The target is the proteinase inhibitor I42 chagasin domain-containing protein from Betaproteobacteria, possibly one domain of a longer protein. The binder is a nanobody, and residues in both chains are numbered sequentially along the sequence shown.

Target: MSPSRALAVALTALAVAACSSNPAADPWNRAPIVRNTDASIEGRSETVKRGDTLAVHLESNPSTGYRWELTRLAGAAVAQIGIPDYQPETAAGVPRIGAPGHTTFRFRAMQPGTSSIELALRRPWETGVAPAKTVRFEISVP

Starting binder, the first reference: QVQLVESGGGLVQPGRSLRLSCAASGYTIRYMAIAWYRQAPGKQRELVASIFNDGSTDYADSVKGRFTISRDNGKNTVYLQMNSLKPEDTAVYYCNVITEDYWGQGTQVTVSS

Predicted structure:
């Protein structure tokens, strides 16, 4: 199923002259919803509507050399969007020295189906070493 | 963090071909959906072609059958093969991760006699 269906575009033609989306008409023409989760998603399947984003916030302390990595994404239901971003514990306020922050991975639901994701905490230079932590989950797109 | 650099544009006659490259550095694009966009002077940027992490593709109607998007994960690069170029294909071409609001310098394509 393609997001560029002519029928959906025709239904939104009267709403906005220059805008490519209309949240009332179809999933691609509504404001995307960002759903937030964390490591508690381990072993679970999260349902995300097409056009929405799942944001996975993982505790992270880059000063240790450990980085969260996306090591597996199976299936075509979602795609990673953007690069993982790190936010210190207090990005808009007073930073807390030595406290861990969070690294966020974002996945956009692209088409119906299921994708399986593995995120792994490791040092990039340690090849052949098991990750310190993993988070494995599924995203289901209706 | 990730830098996407477009190249391969130029001035060509109608009916000719060009191949654009979108080279990524700083992060792997293996699991990302990448698209080419274009912006002609005085017009809004429009989506041209998309390639998804499983290799599936989608195209704007105006370029179907003439343009082919592809990716080489080993080179961390996405390509746009543009055949049978027309004057209306004249634009600055950009690549980006789908839904991101990051835009590089782009690469100019001019199709003119």
């Amino acid at each position: 199923m393609s997001p560029s269906r002519a029928l959906a575009v025709a239904l939104t033609a009267l709403a906005v002259a220059a805008c490519s989306s209309n949240p009332a008409a179809d999933p691609w023409n509504r404001a995307p919803i960002v759903r937030n989760t964390d490591a508690s998603i381990e072993g679970r399947s999260e349902t995300v509507k097409r056009g929405d984003t799942l944001a996975v916030h993982l505790e992270s302390n880059p000063s240790t050399g450990y980085r969260w990595e996306l090591t597996r994404l199976a299936g075509a239901a979602v795609a990673q969007i953007g690069i993982p971003d790190y936010q210190p514990e207090t990005a808009a306020g007073v930073p807390r020295i030595g406290a861990p922050g969070h690294t966020t991975f974002r996945f956009r639901a692209m088409q119906p189906g299921t994708s399986s994701i593995e995120l792994a905490l490791r040092r990039p230079w340690e090849t052949g070493v098991a990750p310190a932590k993993t988070v494995r989950f599924e995203i289901s797109v209706p | 963090q990730v830098q996407l650099v477009e190249s391969g544009g130029g001035l060509v006659q109608p009916g000719r071909s060009l191949r654009l490259s979108c080279a990524a550095s700083g992060y792997t694009i293996r699991y990302m959906a990448i698209a080419w966009y274009r912006q002609a002077p005085g017009k809004q940027r429009e989506l041209v072609a998309s390639i998804f992490n499983d290799g599936s593709t989608d195209y704007a109607d105006s370029v179907k059958g003439r343009f082919t998007i592809s990716r080489d994960n080993g080179k961390n690069t996405v390509y746009l093969q543009m055949n049978s170029l027309k004057p209306e294909d004249t634009a600055v071409y950009y690549c980006n991760v789908i839904t991101e609001d990051y835009w590089g310098q782009g690469t100019q394509v001019t199709v003119s006699s």

All structures here are computed, and each result is a predicted change in binding, not one measured at the bench.

## Variant 1: Y27V

The Y27V change is predicted to hurt binding badly, so the starting binder remains the reference. Position 27 is in CDR1. In the reference, the binder's Y27 hydrogen-bonds to the target's Q80 and rests against Q80, I83 and P84. The model does not settle on a reliable placement for V27, so its new contacts are unknown. A plausible reason for the loss is that valine has neither the hydroxyl to hydrogen-bond with Q80 nor an aromatic ring to cover I83 and P84.

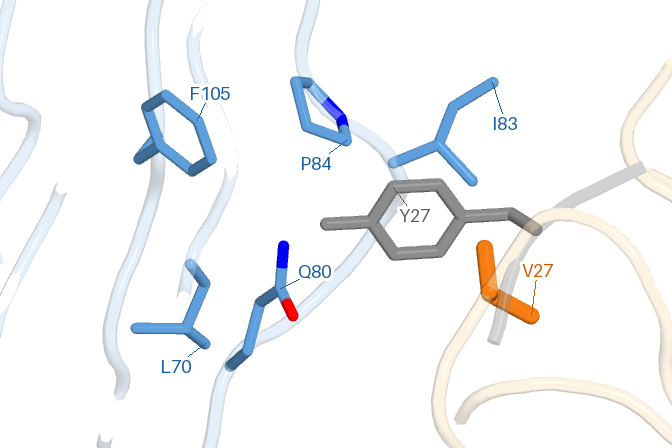
Close-up of Y27V, with the old side chain in gray, the new one in orange and the target's L70, Q80, I83, P84 and F105 in blue. Here and below, any dashes link polar atoms that lie close in one sampled model; a bond that most other predictions lack is treated as absent in the text.

## Variant 2: Y31H

With Y31H, the predicted affinity of the binder for the target falls steeply, and the reference is unchanged. Y31, also in CDR1, lies along the target's L70, T71, R72 and L73. Its side chain hydrogen-bonds to the backbone of T71, and its own backbone pairs with that of Q80. No dependable pose emerges for H31. Histidine is aromatic too, but it is smaller and more polar than tyrosine, which probably makes it a poorer cover for the two leucines.

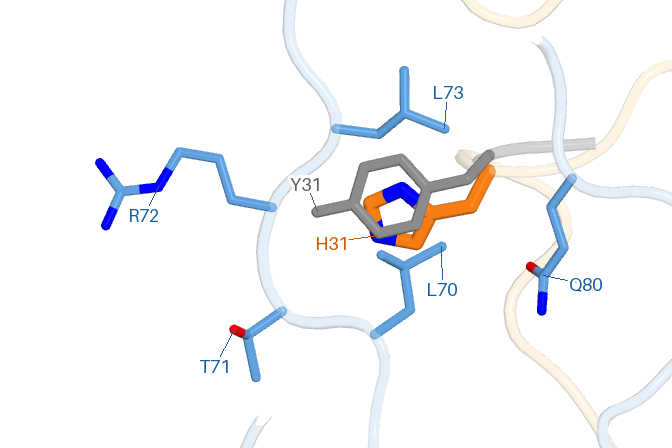
Close-up of Y31H, the variant laid onto the earlier design's pose, with the target's L70, T71, R72, L73 and Q80.

## Variant 3: Y27W

Y27W is a predicted loss for binding, and the reference stays in place. This change returns to the CDR1 tyrosine that hydrogen-bonds to the target's Q80 and sits against I83 and P84. Tryptophan keeps the aromatic character, yet the model cannot place W27 with confidence. One reading is that aromaticity alone is not enough here: tryptophan is bulkier and lacks tyrosine's hydroxyl.

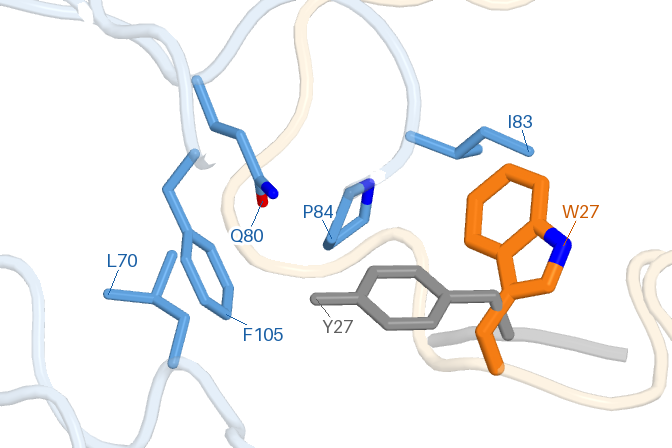
Close-up of Y27W, with the target's L70, Q80, I83, P84 and F105.

## Variant 4: Y31V, N53I

Together, Y31V and N53I likely make the binder, relative to the reference, a much looser binder by prediction; the reference holds. Y31 brings its contacts with the target's L70 to L73 and its hydrogen bonds to T71 and Q80. N53, in CDR2, hydrogen-bonds through its side chain to the backbone of the target's V78. Neither V31 nor I53 has a trustworthy modelled position. Both new side chains are purely hydrocarbon, so neither can make the side-chain hydrogen bond of the residue it replaces, which may explain the drop. The pair does not show how much each change contributes.

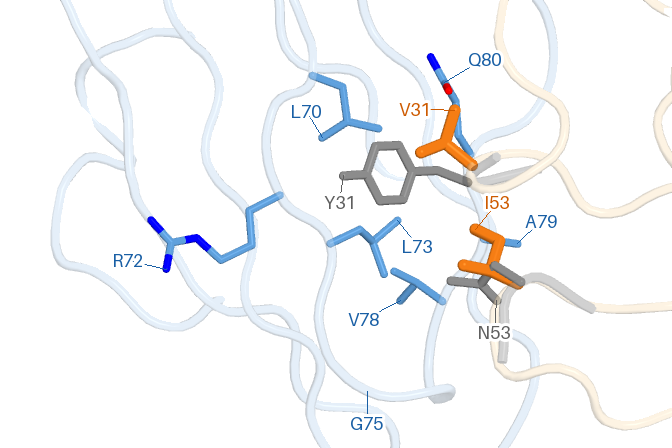
Close-up of Y31V and N53I, the variant laid onto the earlier design's pose, with the target's L70, R72, L73, G75, V78, A79 and Q80.

## Variant 5: M32Y

The M32Y change is predicted to hurt binding, and the reference does not move. M32 is the next CDR1 residue, and its side chain rests on the target's Q80. The new tyrosine has no reliably modelled placement, so the contacts leave the result largely unexplained. Possibly the bulky, rigid ring fits less easily where a slim, flexible methionine sat.

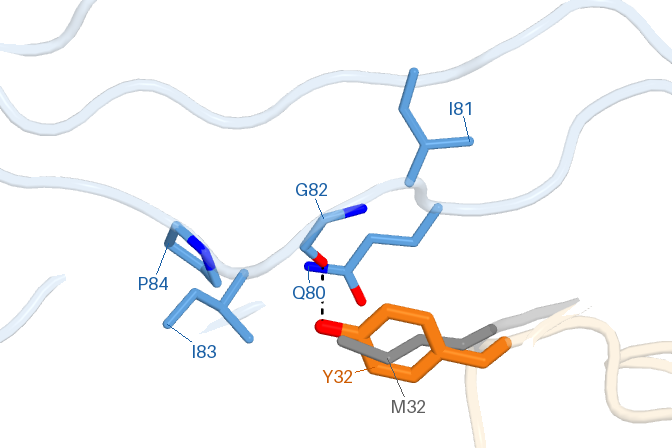
Close-up of M32Y, with the target's Q80, I81, G82, I83 and P84.

## Variant 6: Y102W

With Y102W, the predicted affinity of the binder for the target rises, and this variant becomes the reference. Position 102 is in CDR3, where Y102 has no lasting contact with the target. W102 settles against the target's G82. Elsewhere, the binder's framework residue Q1 loses its contact with I83. The likely benefit is the larger aromatic surface of tryptophan, which lets a previously idle position take part in the interface.

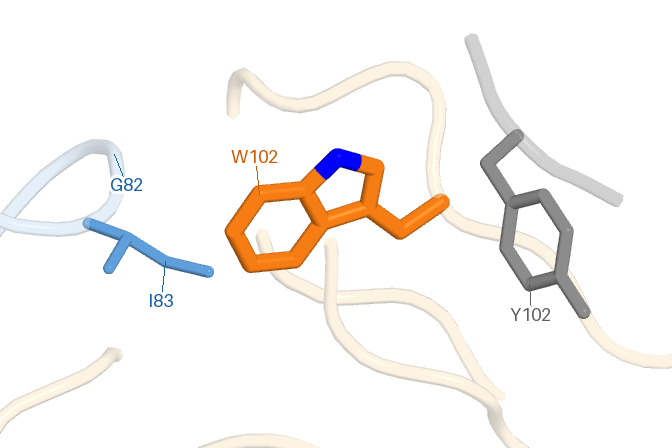
Close-up of Y102W, the old binder laid onto the new pose, with the target's G82 and I83.

## Variant 7: D54W, I98D

D54W with I98D is a predicted gain for binding, and the double variant becomes the reference. In CDR2, D54 touches only the target's A76, whereas W54 spreads over A76, A77, V78, M110 and Q111. In CDR3, I98 has only a marginal contact with M110, while D98 forms a salt bridge with the target's R108. The pose shifts as well: N53 moves its hydrogen bond from the backbone of G75 to that of V78 and gains contact with A79, and E100 loses its hydrogen bond to the backbone of G82. Broad nonpolar cover and a pairing of opposite charges could each account for the gain, but this variant does not separate them.

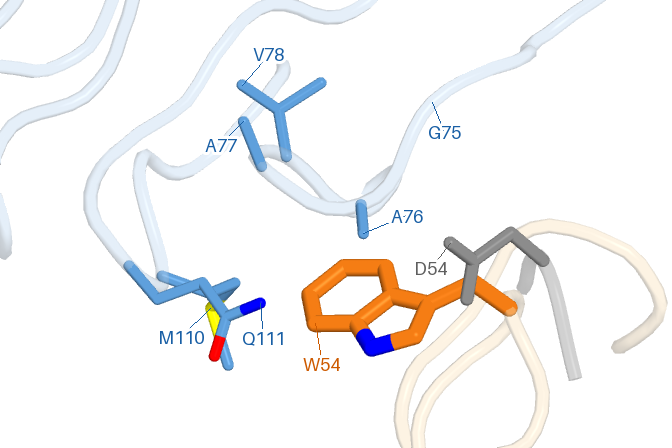
Close-up of D54W, with the target's G75, A76, A77, V78, M110 and Q111.

## Variant 8: T99G

T99G likely makes the binder, relative to the reference, a tighter binder by prediction, and it becomes the new reference. Position 99 is in CDR3, between D98 and E100. Neither T99 nor G99 keeps a steady contact with the target, so the effect must be indirect. The visible difference is next door: E100 regains its hydrogen bond to the backbone of the target's G82 and now also lies against that residue. Glycine's small size and flexibility may let the loop adjust, though the contacts only suggest this.

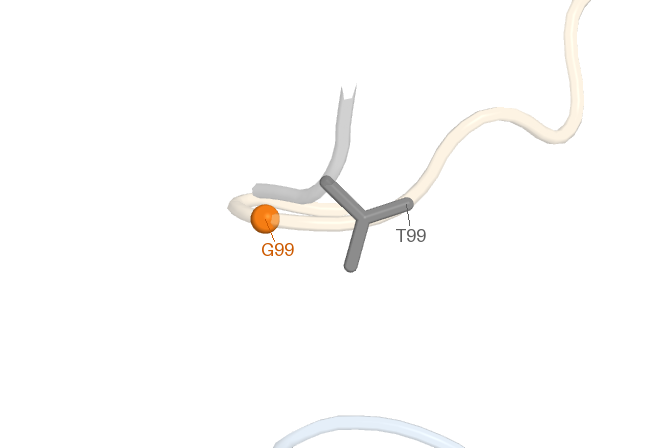
Close-up of T99G, where no target residue is close enough to be drawn.

## Variant 9: W54D

The W54D change is predicted to hurt binding severely, so the reference stands. It restores the original CDR2 aspartate while leaving D98 in place. W54's contacts with the target's A76, A77, V78, M110 and Q111 shrink to A76 alone. The pose shifts: V2 and M32 pick up I83, M32 also reaches G82, and E100 loses its hydrogen bond to the G82 backbone. These new contacts evidently do not compensate in the prediction. A small charged side chain is presumably a poor substitute for a broad aromatic one on this mostly nonpolar patch.

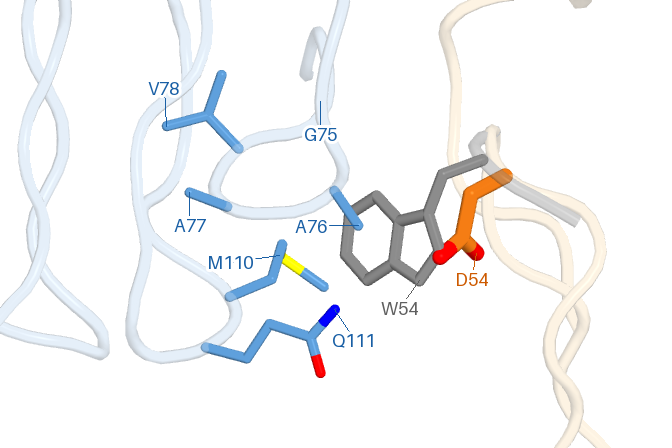
Close-up of W54D, with the target's G75, A76, A77, V78, M110 and Q111.

## Variant 10: A33K

With A33K, the predicted affinity of the binder for the target stays about where it was, and the reference is kept. A33, in CDR1, has only a fleeting contact with the target's A79 and M110. K33 makes a firmer contact with M110, probably through the hydrocarbon part of its long side chain. It gains no charged partner, which may be why the extra contact brings no predicted benefit.

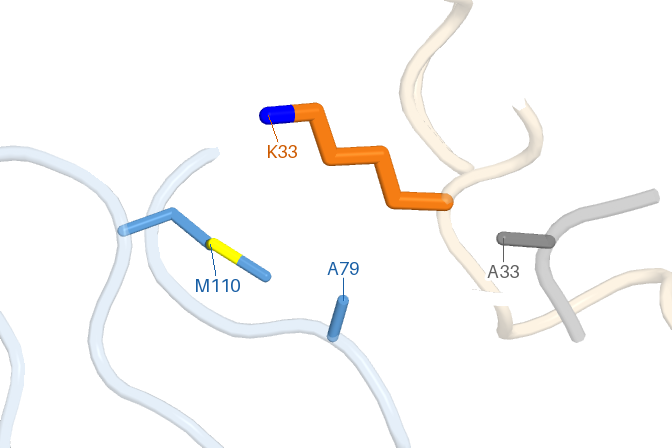
Close-up of A33K, with the target's A79 and M110.

## Variant 11: Y27W, M32F

Y27W with M32F is a predicted loss for binding, and the reference remains. W27 keeps contact with the target's I83 but gives up P84 and Q80, including the hydrogen bond to Q80. F32 reaches further than M32 did, touching Q80, I81 and G82. As the pose shifts, D98 gains contact with I81 and a backbone-to-backbone hydrogen bond with G82, E100 moves its hydrogen bond from the backbone of G82 to that of I83, and W102 leaves I83. The loss of tyrosine's polar contact at position 27 is a reasonable suspect, but the two changes cannot be told apart here.

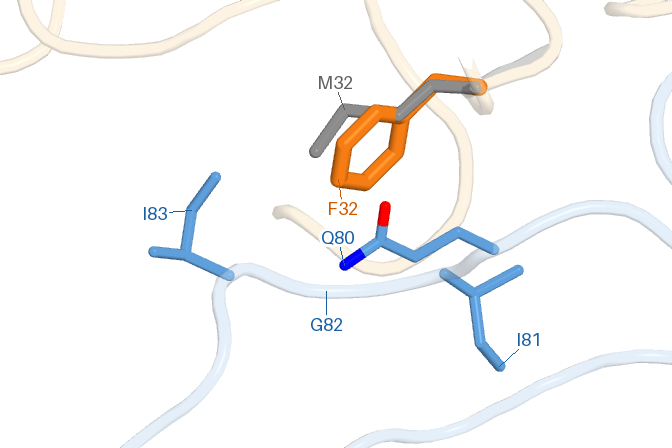
Close-up of M32F, the old binder laid onto the new pose, with the target's Q80, I81, G82 and I83.

## Variant 12: E100R

E100R likely makes the binder, relative to the reference, a far looser binder by prediction, and the reference is retained. In CDR3, the side chain of E100 hydrogen-bonds to the backbone of the target's G82 and lies against that residue. R100 keeps no steady contact. Meanwhile the binder's A33, A35 and L47 now touch the target's W28, which lies outside the earlier interface, so the modelled binding mode has changed. Swapping a negative side chain for a longer, positive one is probably incompatible with the original arrangement.

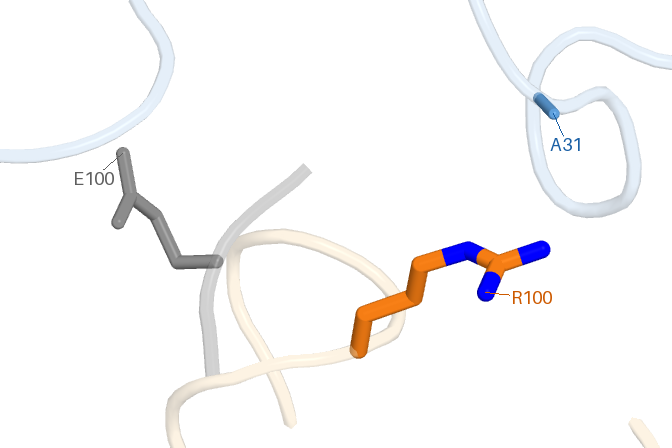
Close-up of E100R, the old binder laid onto the new pose, with the target's A31.

## Variant 13: Y31L

The Y31L change is predicted to hurt binding, and the reference is unaltered. L31 still covers the target's L70, R72 and L73, but both hydrogen bonds at this position disappear: the side chain's bond to the T71 backbone and the backbone pairing with Q80. The pose shifts, D98 gains a backbone pairing with G82, and E100 exchanges the G82 backbone for that of I83. Leucine preserves the nonpolar contact, so the missing polar contacts are the likelier source of the loss.

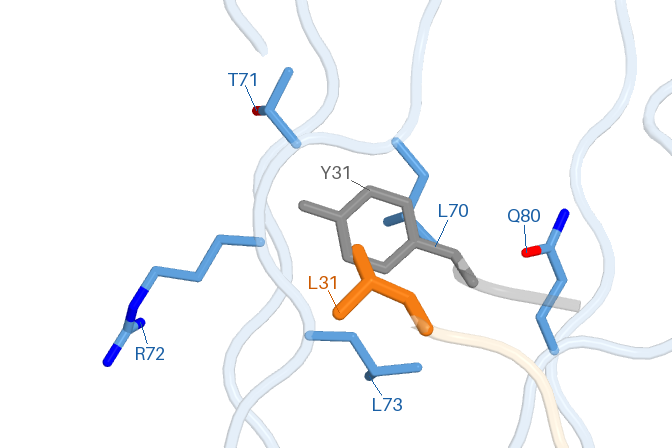
Close-up of Y31L, with the target's L70, T71, R72, L73 and Q80.

## Variant 14: Y27S

With Y27S, the predicted affinity of the binder for the target falls, and the reference carries on. S27 still meets the target's I83 but loses P84 and Q80, along with the hydrogen bond to Q80. In the shifted pose, E100 loses its hydrogen bond to the G82 backbone and W102 its contact with I83. Serine does have a hydroxyl, but it is small and has no ring, so it probably cannot span the same surface.

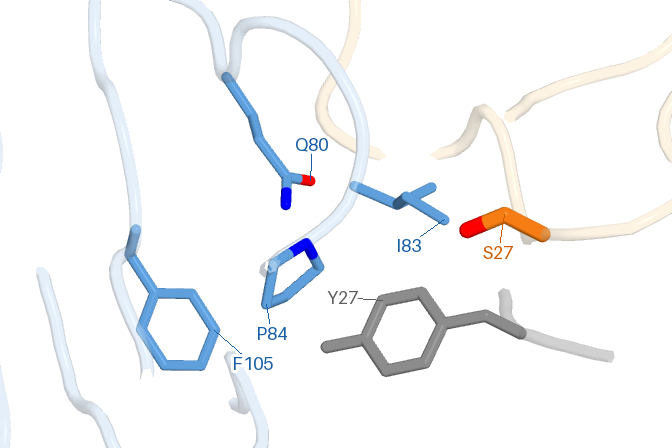
Close-up of Y27S, with the target's Q80, I83, P84 and F105.

## Variant 15: Y31V, D98I

Y31V with D98I is a large predicted loss for binding, and the reference stays put. Y31 contributes its contacts with the target's L70, R72 and L73 and its hydrogen bonds to T71 and Q80; D98 contributes the salt bridge with R108. Neither new residue can be placed reliably. Isoleucine has no charge to pair with R108, and valine cannot make tyrosine's side-chain hydrogen bond, so either change could contribute. Their shares remain unknown.

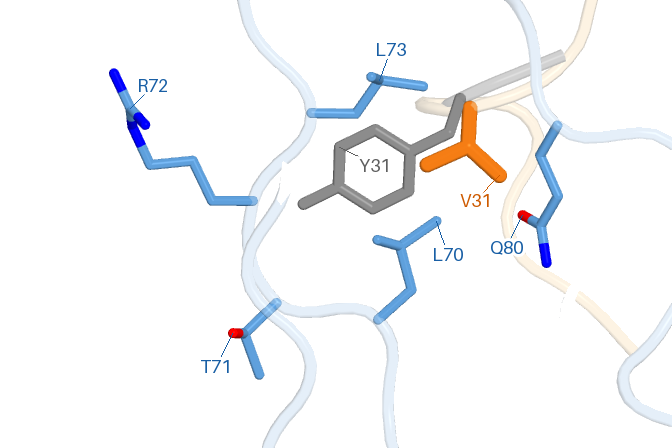
Close-up of Y31V, the variant laid onto the earlier design's pose, with the target's L70, T71, R72, L73 and Q80.

## Variant 16: E100Q

E100Q likely makes the binder, relative to the reference, neither tighter nor looser by prediction, and the reference is kept. Q100 loses steady contact with the target, including the hydrogen bond to the G82 backbone. The pose shifts: D98 gains contact with I81 and M110, while W102 loses I83. Glutamine is close to glutamate in size but neutral, so the negative charge at this position appears dispensable, perhaps because the new D98 contacts offset what is lost.

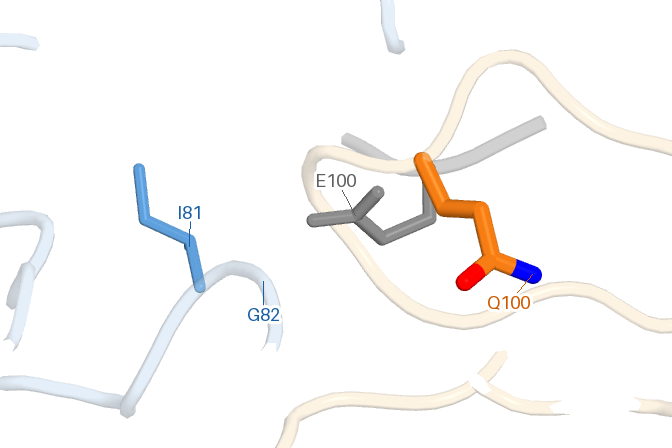
Close-up of E100Q, with the target's I81 and G82.

## Variant 17: Y27N

The Y27N change is predicted to hurt binding, and the reference is not replaced. N27 touches the target's I83 but no longer reaches Q80 or P84. The pose shifts: D98 gains contact with I81 and a backbone pairing with G82, while E100 loses both its contacts with G82 and W102 leaves I83. Asparagine is polar but small and non-aromatic, which probably leaves too little surface against this patch.

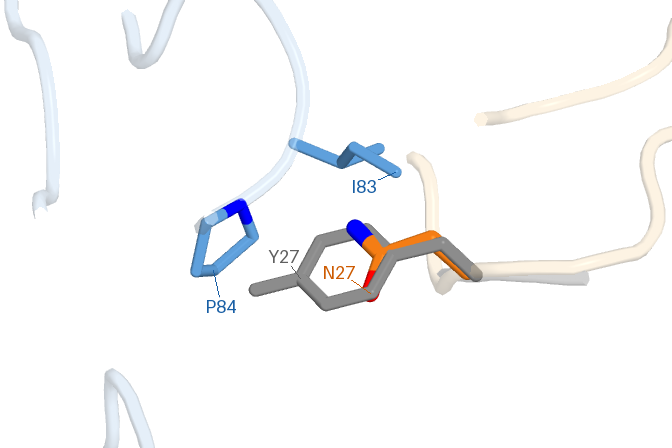
Close-up of Y27N, the old binder laid onto the new pose, with the target's I83 and P84.

## The final reference

The best design overall is the T99G variant, which carries Y102W, D54W, I98D and T99G together. It is predicted to bind far better than the starting binder.

Final binder: QVQLVESGGGLVQPGRSLRLSCAASGYTIRYMAIAWYRQAPGKQRELVASIFNWGSTDYADSVKGRFTISRDNGKNTVYLQMNSLKPEDTAVYYCNVDGEDWWGQGTQVTVSS

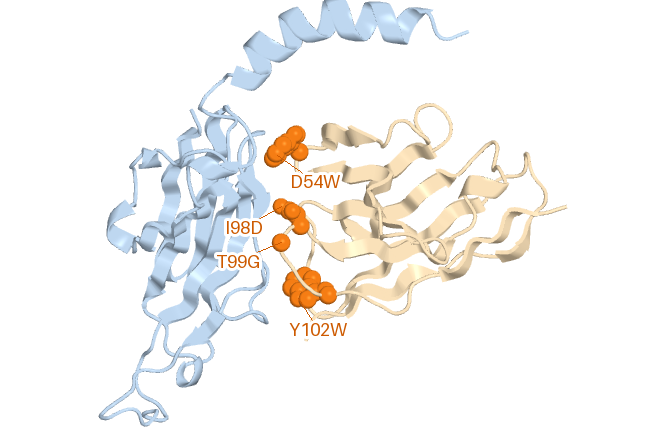
The whole final complex, with the target in pale blue, the binder in pale orange and the side chains that differ from the start as orange spheres.

## What this target wants from a binder

The predictions favor tyrosine at two CDR1 positions. At 27, it combines a hydrogen bond to the target's Q80 with contact against I83 and P84; valine, tryptophan, serine and asparagine are all predicted to be worse. At 31, it covers L70, R72 and L73 while bonding to the T71 backbone. Leucine keeps the cover but not the hydrogen bonds and is predicted to lose affinity; histidine is predicted to lose much more. At 32, methionine is favored over tyrosine, while phenylalanine was tried only alongside Y27W.

In CDR2, position 54 calls for a broad aromatic side chain over A76, A77, V78, M110 and Q111. Tryptophan's value there is the best-isolated lesson, since returning to aspartate alone is predicted to cost a great deal. N53 suits the V78 backbone, but its replacement was tested only together with Y31V.

In CDR3, tryptophan at 102 is favored for its contact with G82 and I83. An acidic residue at 98 makes sense opposite R108, though its own contribution was never isolated. Glycine at 99 is favored without touching the target. Position 100 accepts glutamate or neutral glutamine, but positively charged arginine is best avoided. At 33, lysine brings no predicted advantage over alanine.

Overall, the predictions favor side chains that pair broad nonpolar cover with well-placed polar contacts, and they warn against trimming the CDR1 tyrosines.